# Exploring a minibinder's interface with thioredoxin

The starting design is a 76-residue helical minibinder. Its target is a protein from Gammaproteobacteria annotated as thioredoxin, possibly just one domain of it.

Target sequence: MAQIELLKKAADTPEIQQLQQQVEQNPDDAELASKLALQLHQVGRNEEALELLFSHLRKDLGAADGQARKMLQEILAALGTGDALASKYRRQLYSLLY

Starting binder: SSSFDEDIEEIVEMAEEKYQDLSPREQIEALDRYIERLREFKEETENEEDAEFLEEFIEALEELKEAVEERAEEEQ

Here is the predicted structure of the unmutated complex.
């Protein structure tokens, strides 16, 4: 328990904190969201990154000139075949193209 | 089969449910549009694993479309 909480605190970097504040102040800015999602992914906070990206893609598949979709797909590939989180967001993403 | 099979089956079932109130001809047209969008999406997909998923998914939707076409012809 304490080991996991220390790792979570190490993954809450000043850069993430600053980007999180900017995203909260500009919730429709998909470029900011994509920047934050990259930082979250780099520290292993993949579910948070995917949820953030998908919240924008649900409204606009072309968000941030395609960067949001590209980032989501890169995270899905990095998680790999058979990952439950990847399966969830893969289904959600491609269902948007109905 | 690949680990993609369960994901593909789920999305195909969701598409069937979405289109279930359409006539067979309208279902074929909706599936054609969906397949076309997925092919365009696949063309822009750089990652091989994501492209492989899309290829398998498109094939499953083509099979669904063929089944709808066969049913529509039998009802003529």
């Amino acid at each position: 328990m304490a080991q996991i909480e220390l790792l979570k605190k190490a993954a809450d970097t000043p850069e993430i904190q600053q980007l999180q504040q900017q995203v909260e102040q500009n919730p429709d800015d998909a470029e900011l969201a994509s920047k934050l999602a990259l930082q979250l992914h780099q520290v292993g906070r993949n579910e948070e990154a995917l949820e953030l990206l998908f919240s924008h893609l649900r409204k606009d598949l072309g968000a941030a000139d395609g960067q949001a979709r590209k980032m989501l797909q890169e995270i899905l590939a990095a998680l790999g075949t058979g990952d439950a989180l990847a399966s969830k967001y893969r289904r959600q993403l491609y269902s948007l193209l109905y | 089969s690949s680990s993609f099979d369960e994901d593909i089956e789920e999305i195909v079932e969701m598409a069937e449910e979405k289109y279930q109130d359409l006539s067979p001809r309208e279902q074929i047209e909706a599936l054609d549009r969906y397949i076309e969008r997925l092919r365009e999406f696949k063309e822009e997909t750089e990652n091989e694993e994501d492209a492989e998923f899309l290829e398998e998914f498109i094939e499953a939707l083509e099979e669904l479309k063929e089944a709808v076409e066969e049913r529509a012809e039998e009802e003529q």

Three binder helices sit against the target's C-terminal region. Binder Tyr34, Leu38, Phe41, Phe53 and Leu54 gather around target Tyr94 and Leu97, while acidic binder residues pair with target Arg69, Arg90 and Arg91.

All structures and outcomes here come from computer prediction and have not been tested experimentally. Each trial makes one mutation in the best binder so far, called the reference, which is initially the starting design.

## Trial 1: Ser3Pro

Q: Ser3, near the binder's N-terminus, only grazes target Thr81 and Gly82. Is the binder predicted to bind better with Ser3Pro?

A: No, about the same, so Ser3 stays. Proline rests against target Thr81, while binder Glu49 loses its hydrogen bond to that residue's backbone. The two changes may offset each other.

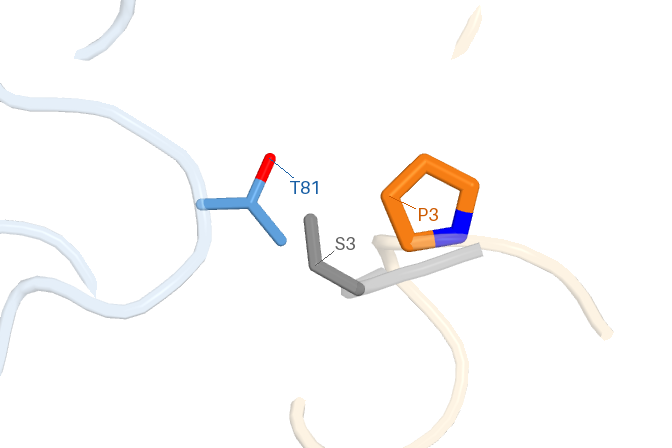
Ser3Pro beside target Thr81, with the old binder laid onto the new pose, the old side chain gray, the new one orange and the target blue. Here and below, any dashes link polar atoms that lie close in one sampled model; the discussion ignores those that don't recur across predictions.

## Trial 2: Lys18Arg

Q: Lys18, in the binder's first helix, lies against target Tyr98. Is Lys18Arg a predicted upgrade over the reference?

A: No, it's a sideways move and is not kept. Arginine makes the same contact, and binder Glu44 adds a backbone hydrogen bond with target Arg69. Either long, positive side chain seems to suit the tyrosine ring.

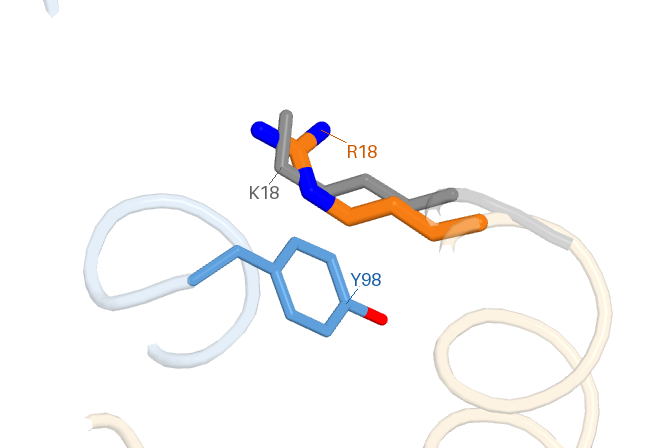
Lys18Arg beside target Tyr98.

## Trial 3: Tyr34Phe

Q: Tyr34, in the binder's second helix, touches target Leu97 and Tyr98 and hydrogen-bonds to the backbone of target Tyr94. How does predicted affinity change with Tyr34Phe?

A: It falls sharply, so Tyr34 stays. Phenylalanine keeps the packing but lacks the hydroxyl for that bond, which is the likely cause. Binder Arg37 also loses its bond to the backbone of target Tyr98.

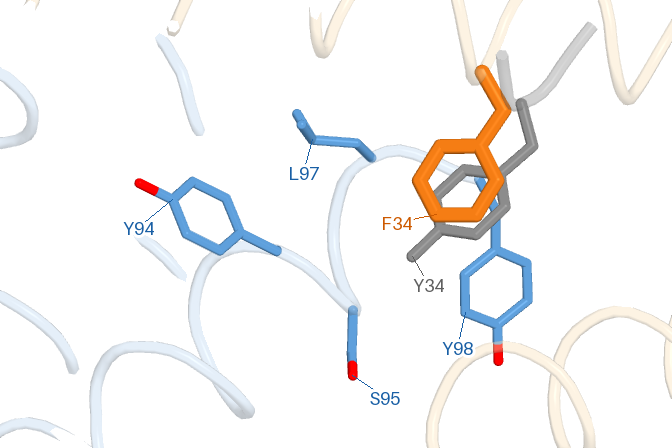
Tyr34Phe with target Tyr94, Ser95, Leu97 and Tyr98.

## Trial 4: Glu46Lys

Q: Glu46, in a binder loop, has no steady contact with the target. Does Glu46Lys improve predicted binding?

A: No, it is worse, and Glu46 stays. Lysine finds no lasting partner either, and binder Asp50 gains a salt bridge to target Arg90, so the contacts don't explain the loss. Repulsion from nearby target Lys70 is one possibility.

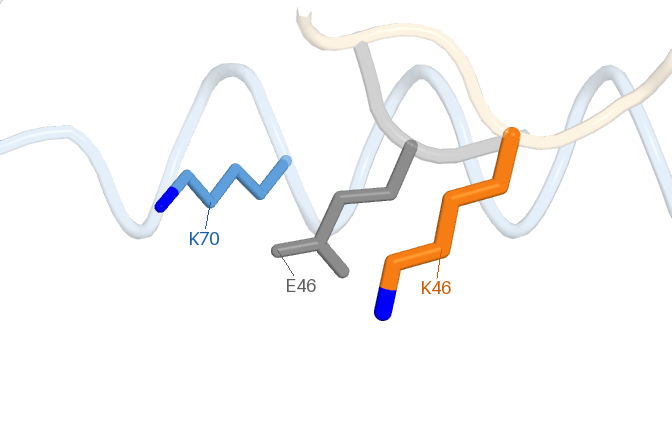
Glu46Lys near target Lys70.

## Trial 5: Phe41Met

Q: Phe41, in the binder's second helix, nestles against target Arg69, Leu93, Tyr94 and Leu97. Is Phe41Met an upgrade for predicted binding?

A: Yes, it's an upgrade and becomes the reference. Methionine gives up target Leu93, reaches Leu61 and keeps the other contacts. A flexible nonpolar chain probably fits this largely hydrophobic patch more easily than a rigid ring.

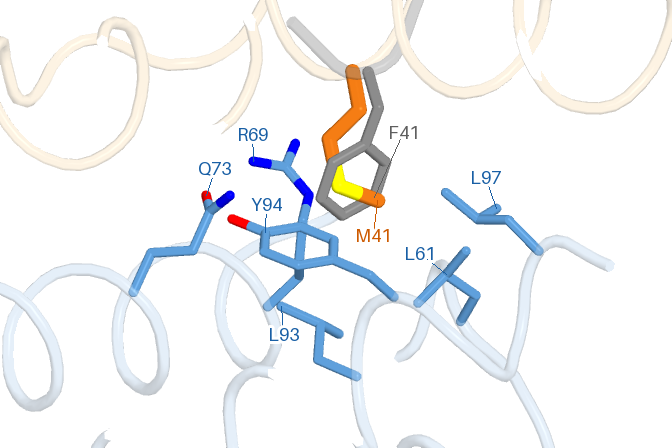
Phe41Met among target Leu61, Arg69, Gln73, Leu93, Tyr94 and Leu97.

## Trial 6: Glu73Arg

Q: Glu73, late in the binder's third helix, makes no lasting target contact. What does Glu73Arg do to predicted affinity?

A: It holds steady, and the mutation is left behind. Arginine also stays clear of the target, though binder Asn47 gains a hydrogen bond to target Glu74. Charge seems to matter little this far from the interface.

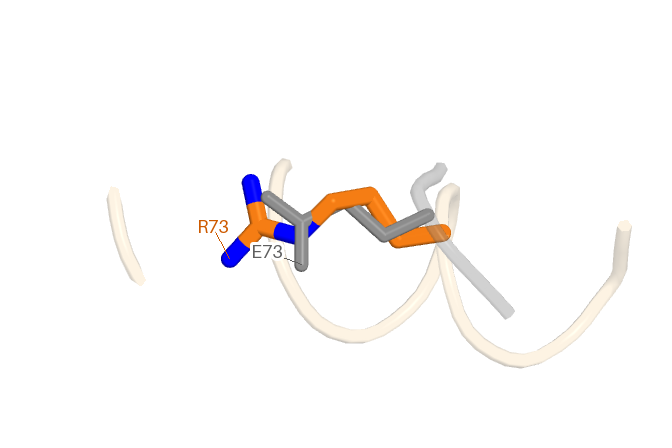
Glu73Arg, with no target residue close enough to draw.

## Trial 7: Tyr34Phe

Q: In the Met41 reference, binder Tyr34 still bonds to the backbone of target Tyr94 and touches Leu97 and Tyr98. Is binding predicted to be better with Tyr34Phe here?

A: No, far worse, so Tyr34 remains. The ring packs as before, but the hydrogen bond disappears. Other contacts shift, including the loss of binder Asp7's salt bridge to target Arg90. The same result in both backgrounds points to the hydroxyl.

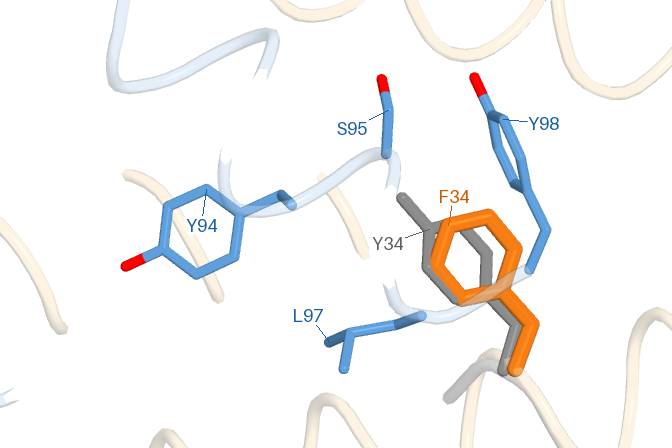
Tyr34Phe with target Tyr94, Ser95, Leu97 and Tyr98.

## Trial 8: Ser3Pro

Q: Binder Ser3 just brushes target Thr81 in the current reference. Is Ser3Pro a predicted upgrade in this setting?

A: No, it's a sideways move, and Ser3 stays. Proline again settles against target Thr81, this time with no loss elsewhere. That suggests this peripheral contact is simply worth little.

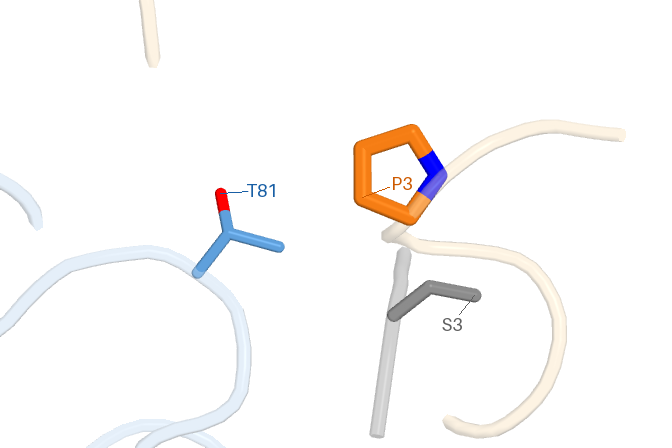
Ser3Pro beside target Thr81.

## Trial 9: Tyr34Met

Q: Binder Tyr34 combines packing against target Leu97 and Tyr98 with its bond to the Tyr94 backbone. How does predicted affinity respond to Tyr34Met?

A: It falls sharply, and the mutation is discarded. Methionine retains the packing but not the bond, and binder Arg37 lets go of the backbone of target Leu97 and Tyr98. New contacts from the binder's first helix do not compensate. Hydrophobic contact alone appears insufficient here.

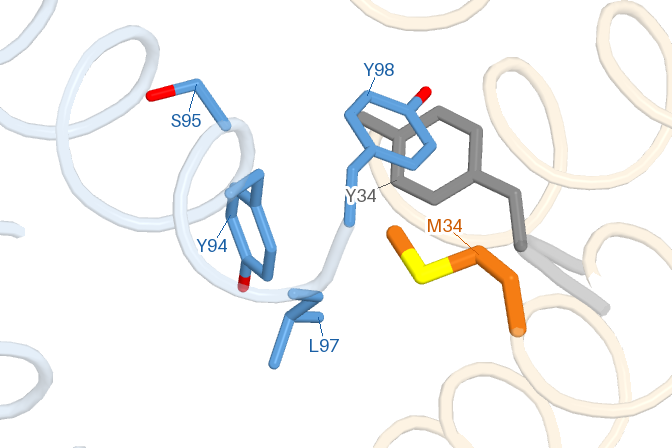
Tyr34Met with target Tyr94, Ser95, Leu97 and Tyr98.

## Trial 10: Met41Ser

Q: Binder Met41 lies against target Leu61, Arg69, Tyr94 and Leu97. Is the binder expected to bind better with Met41Ser?

A: No, far worse, so Met41 stays. Serine only skims target Tyr94 and Leu97. Small and polar, it probably leaves the patch underfilled. Binder Asp50 also replaces Asp7 in the salt bridge to target Arg90.

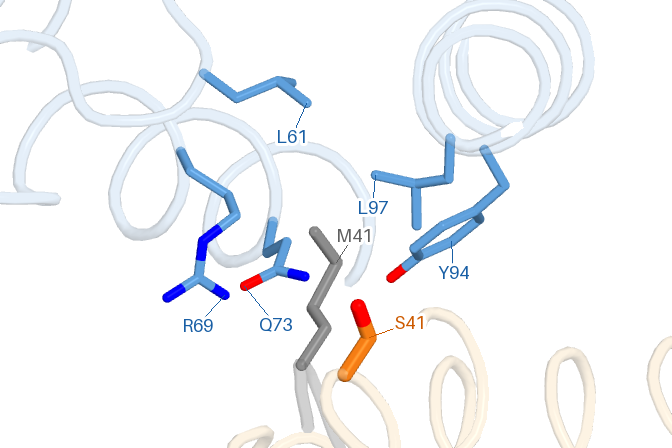
Met41Ser among target Leu61, Arg69, Gln73, Tyr94 and Leu97.

## Trial 11: Met41Leu

Q: Binder Met41 spans the patch from target Leu61 and Arg69 to Tyr94 and Leu97. Is Met41Leu a predicted upgrade over the reference?

A: No, it's a sideways move, and Met41 is retained. Leucine touches only target Arg69 and Tyr94. Since it fares as well without Leu61, methionine's advantage over phenylalanine probably comes from the fit of a medium-sized nonpolar chain more than from that contact.

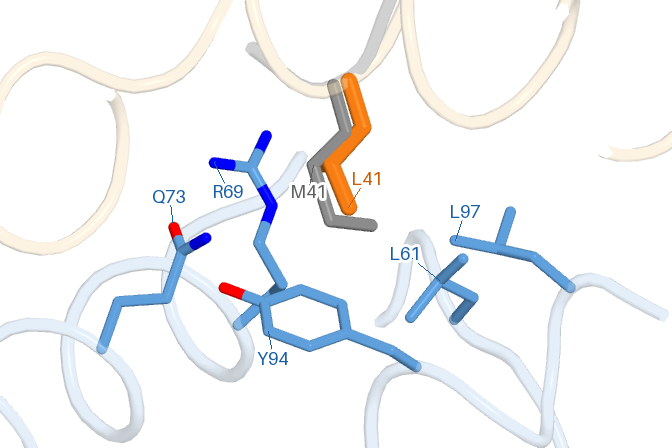
Met41Leu among target Leu61, Arg69, Gln73, Tyr94 and Leu97.

## Trial 12: Ala15Arg

Q: Ala15, in the binder's first helix, touches target Tyr98 and shares a backbone hydrogen bond with it. What happens to predicted affinity with Ala15Arg?

A: It falls sharply, so Ala15 stays. The model cannot place this variant reliably, leaving no contacts to interpret. Arginine may be too bulky for a spot so close to target Tyr98.

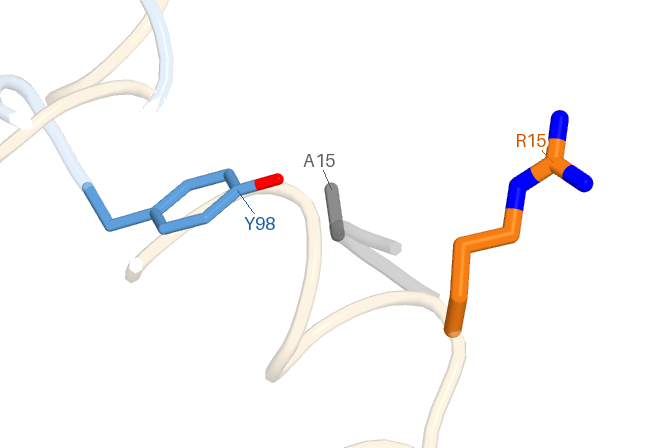
Ala15Arg near target Tyr98, with the variant laid onto the earlier design's pose.

## Trial 13: Met41Asp

Q: Binder Met41 meets target Arg69 as well as Leu61, Tyr94 and Leu97. Does Met41Asp give better predicted binding?

A: No, far worse, and it is set aside. No trustworthy bound arrangement emerges. Although target Arg69 could offer an opposite charge, burying a short carboxylate among nonpolar groups is probably too costly.

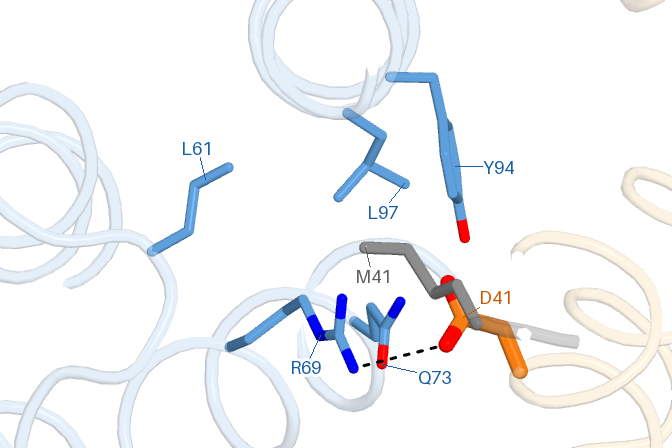
Met41Asp with target Leu61, Arg69, Gln73, Tyr94 and Leu97.

## Trial 14: Arg37Tyr

Q: Arg37, in the binder's second helix, touches target Leu97 and hydrogen-bonds to the backbone of both Leu97 and Tyr98. Is Arg37Tyr a predicted upgrade?

A: No, it's a large downgrade, so Arg37 stays. Tyrosine leans on target Leu61 instead, and the backbone bonds vanish. Binder Leu38 and Met41 also lose touch with target Leu97. Arginine's reach and hydrogen-bond donors likely suit the exposed backbone oxygens at this end of the target.

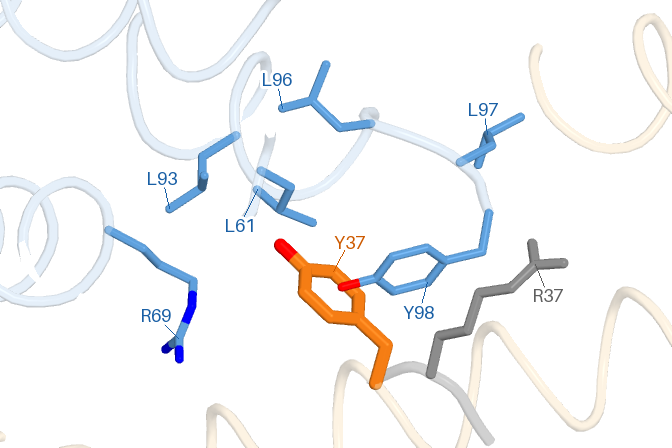
Arg37Tyr with target Leu61, Arg69, Leu93, Leu96, Leu97 and Tyr98.

## Trial 15: Phe53Tyr

Q: Phe53, in the binder's third helix, rests on target Arg90 and Tyr94. How does Phe53Tyr change predicted affinity?

A: It falls, and Phe53 stays. Tyrosine keeps the same neighbors and binder Phe57 gains contact with target Tyr94, so the contacts leave the drop unexplained. The added hydroxyl may be partly buried without a partner.

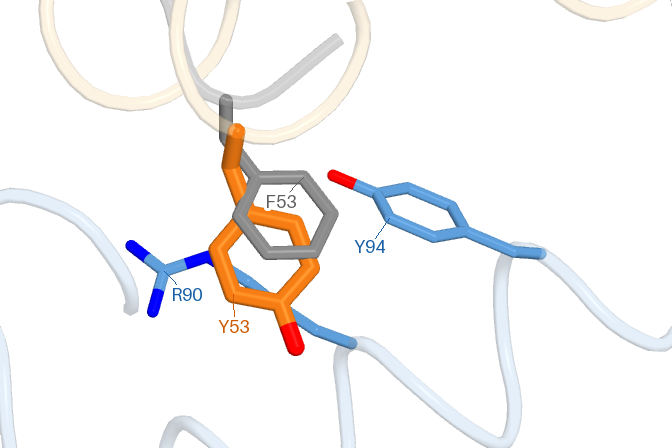
Phe53Tyr beside target Arg90 and Tyr94.

## Trial 16: Asp7Glu

Q: Asp7, in the binder's first helix, touches and hydrogen-bonds to target Ser87 and forms a salt bridge with target Arg90. Is the binder predicted to bind better with Asp7Glu?

A: Yes, better, and it becomes the reference. Glutamate preserves those interactions and also lies against target Arg90. Its extra methylene probably lets the same charge reach its partners more comfortably.

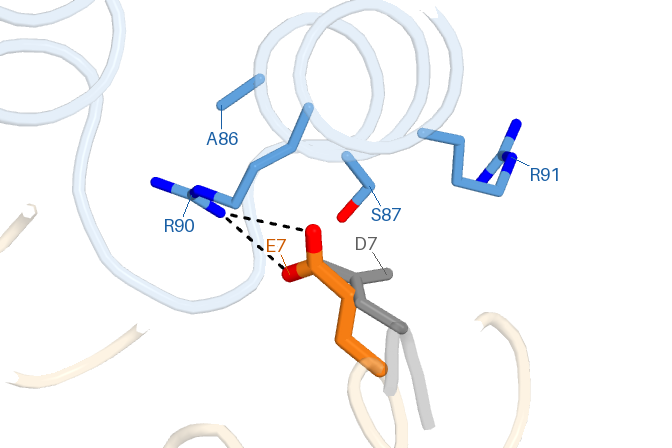
Asp7Glu with target Ala86, Ser87, Arg90 and Arg91.

## The final design

The best design carries Phe41Met and Asp7Glu. It is predicted to bind far better than the start, with a confidently modelled interface.

Final binder: SSSFDEEIEEIVEMAEEKYQDLSPREQIEALDRYIERLREMKEETENEEDAEFLEEFIEALEELKEAVEERAEEEQ

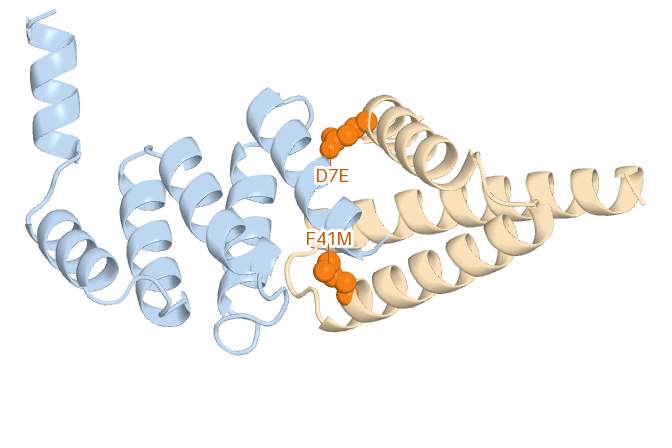
The final complex, with the target pale blue, the binder pale orange and the side chains that differ from the start as orange spheres.

## What this target wants from a binder

The predictions favor a hydrophobic center around target Tyr94 and Leu97. Binder position 41 does best with methionine or leucine, less well with phenylalanine, and poorly with serine or aspartate. Position 53 prefers phenylalanine to tyrosine. Binder Leu38 and Leu54 complete this center, though neither is varied here.

They also favor hydrogen bonds to the target's C-terminal backbone, supplied by binder Tyr34 and Arg37. Replacements that offer packing alone fare much worse, as does a bulky arginine in place of binder Ala15.

Around the rim, the models favor acidic side chains facing the target's positive ones. Glutamate beats aspartate at binder position 7, opposite target Arg90. In the final model, binder Glu10, Glu44 and Glu46 pair with target Arg91, Arg69 and Lys70 respectively, and lysine at binder position 46 is best avoided. The mutations tried at binder positions 3, 18 and 73 make little predicted difference.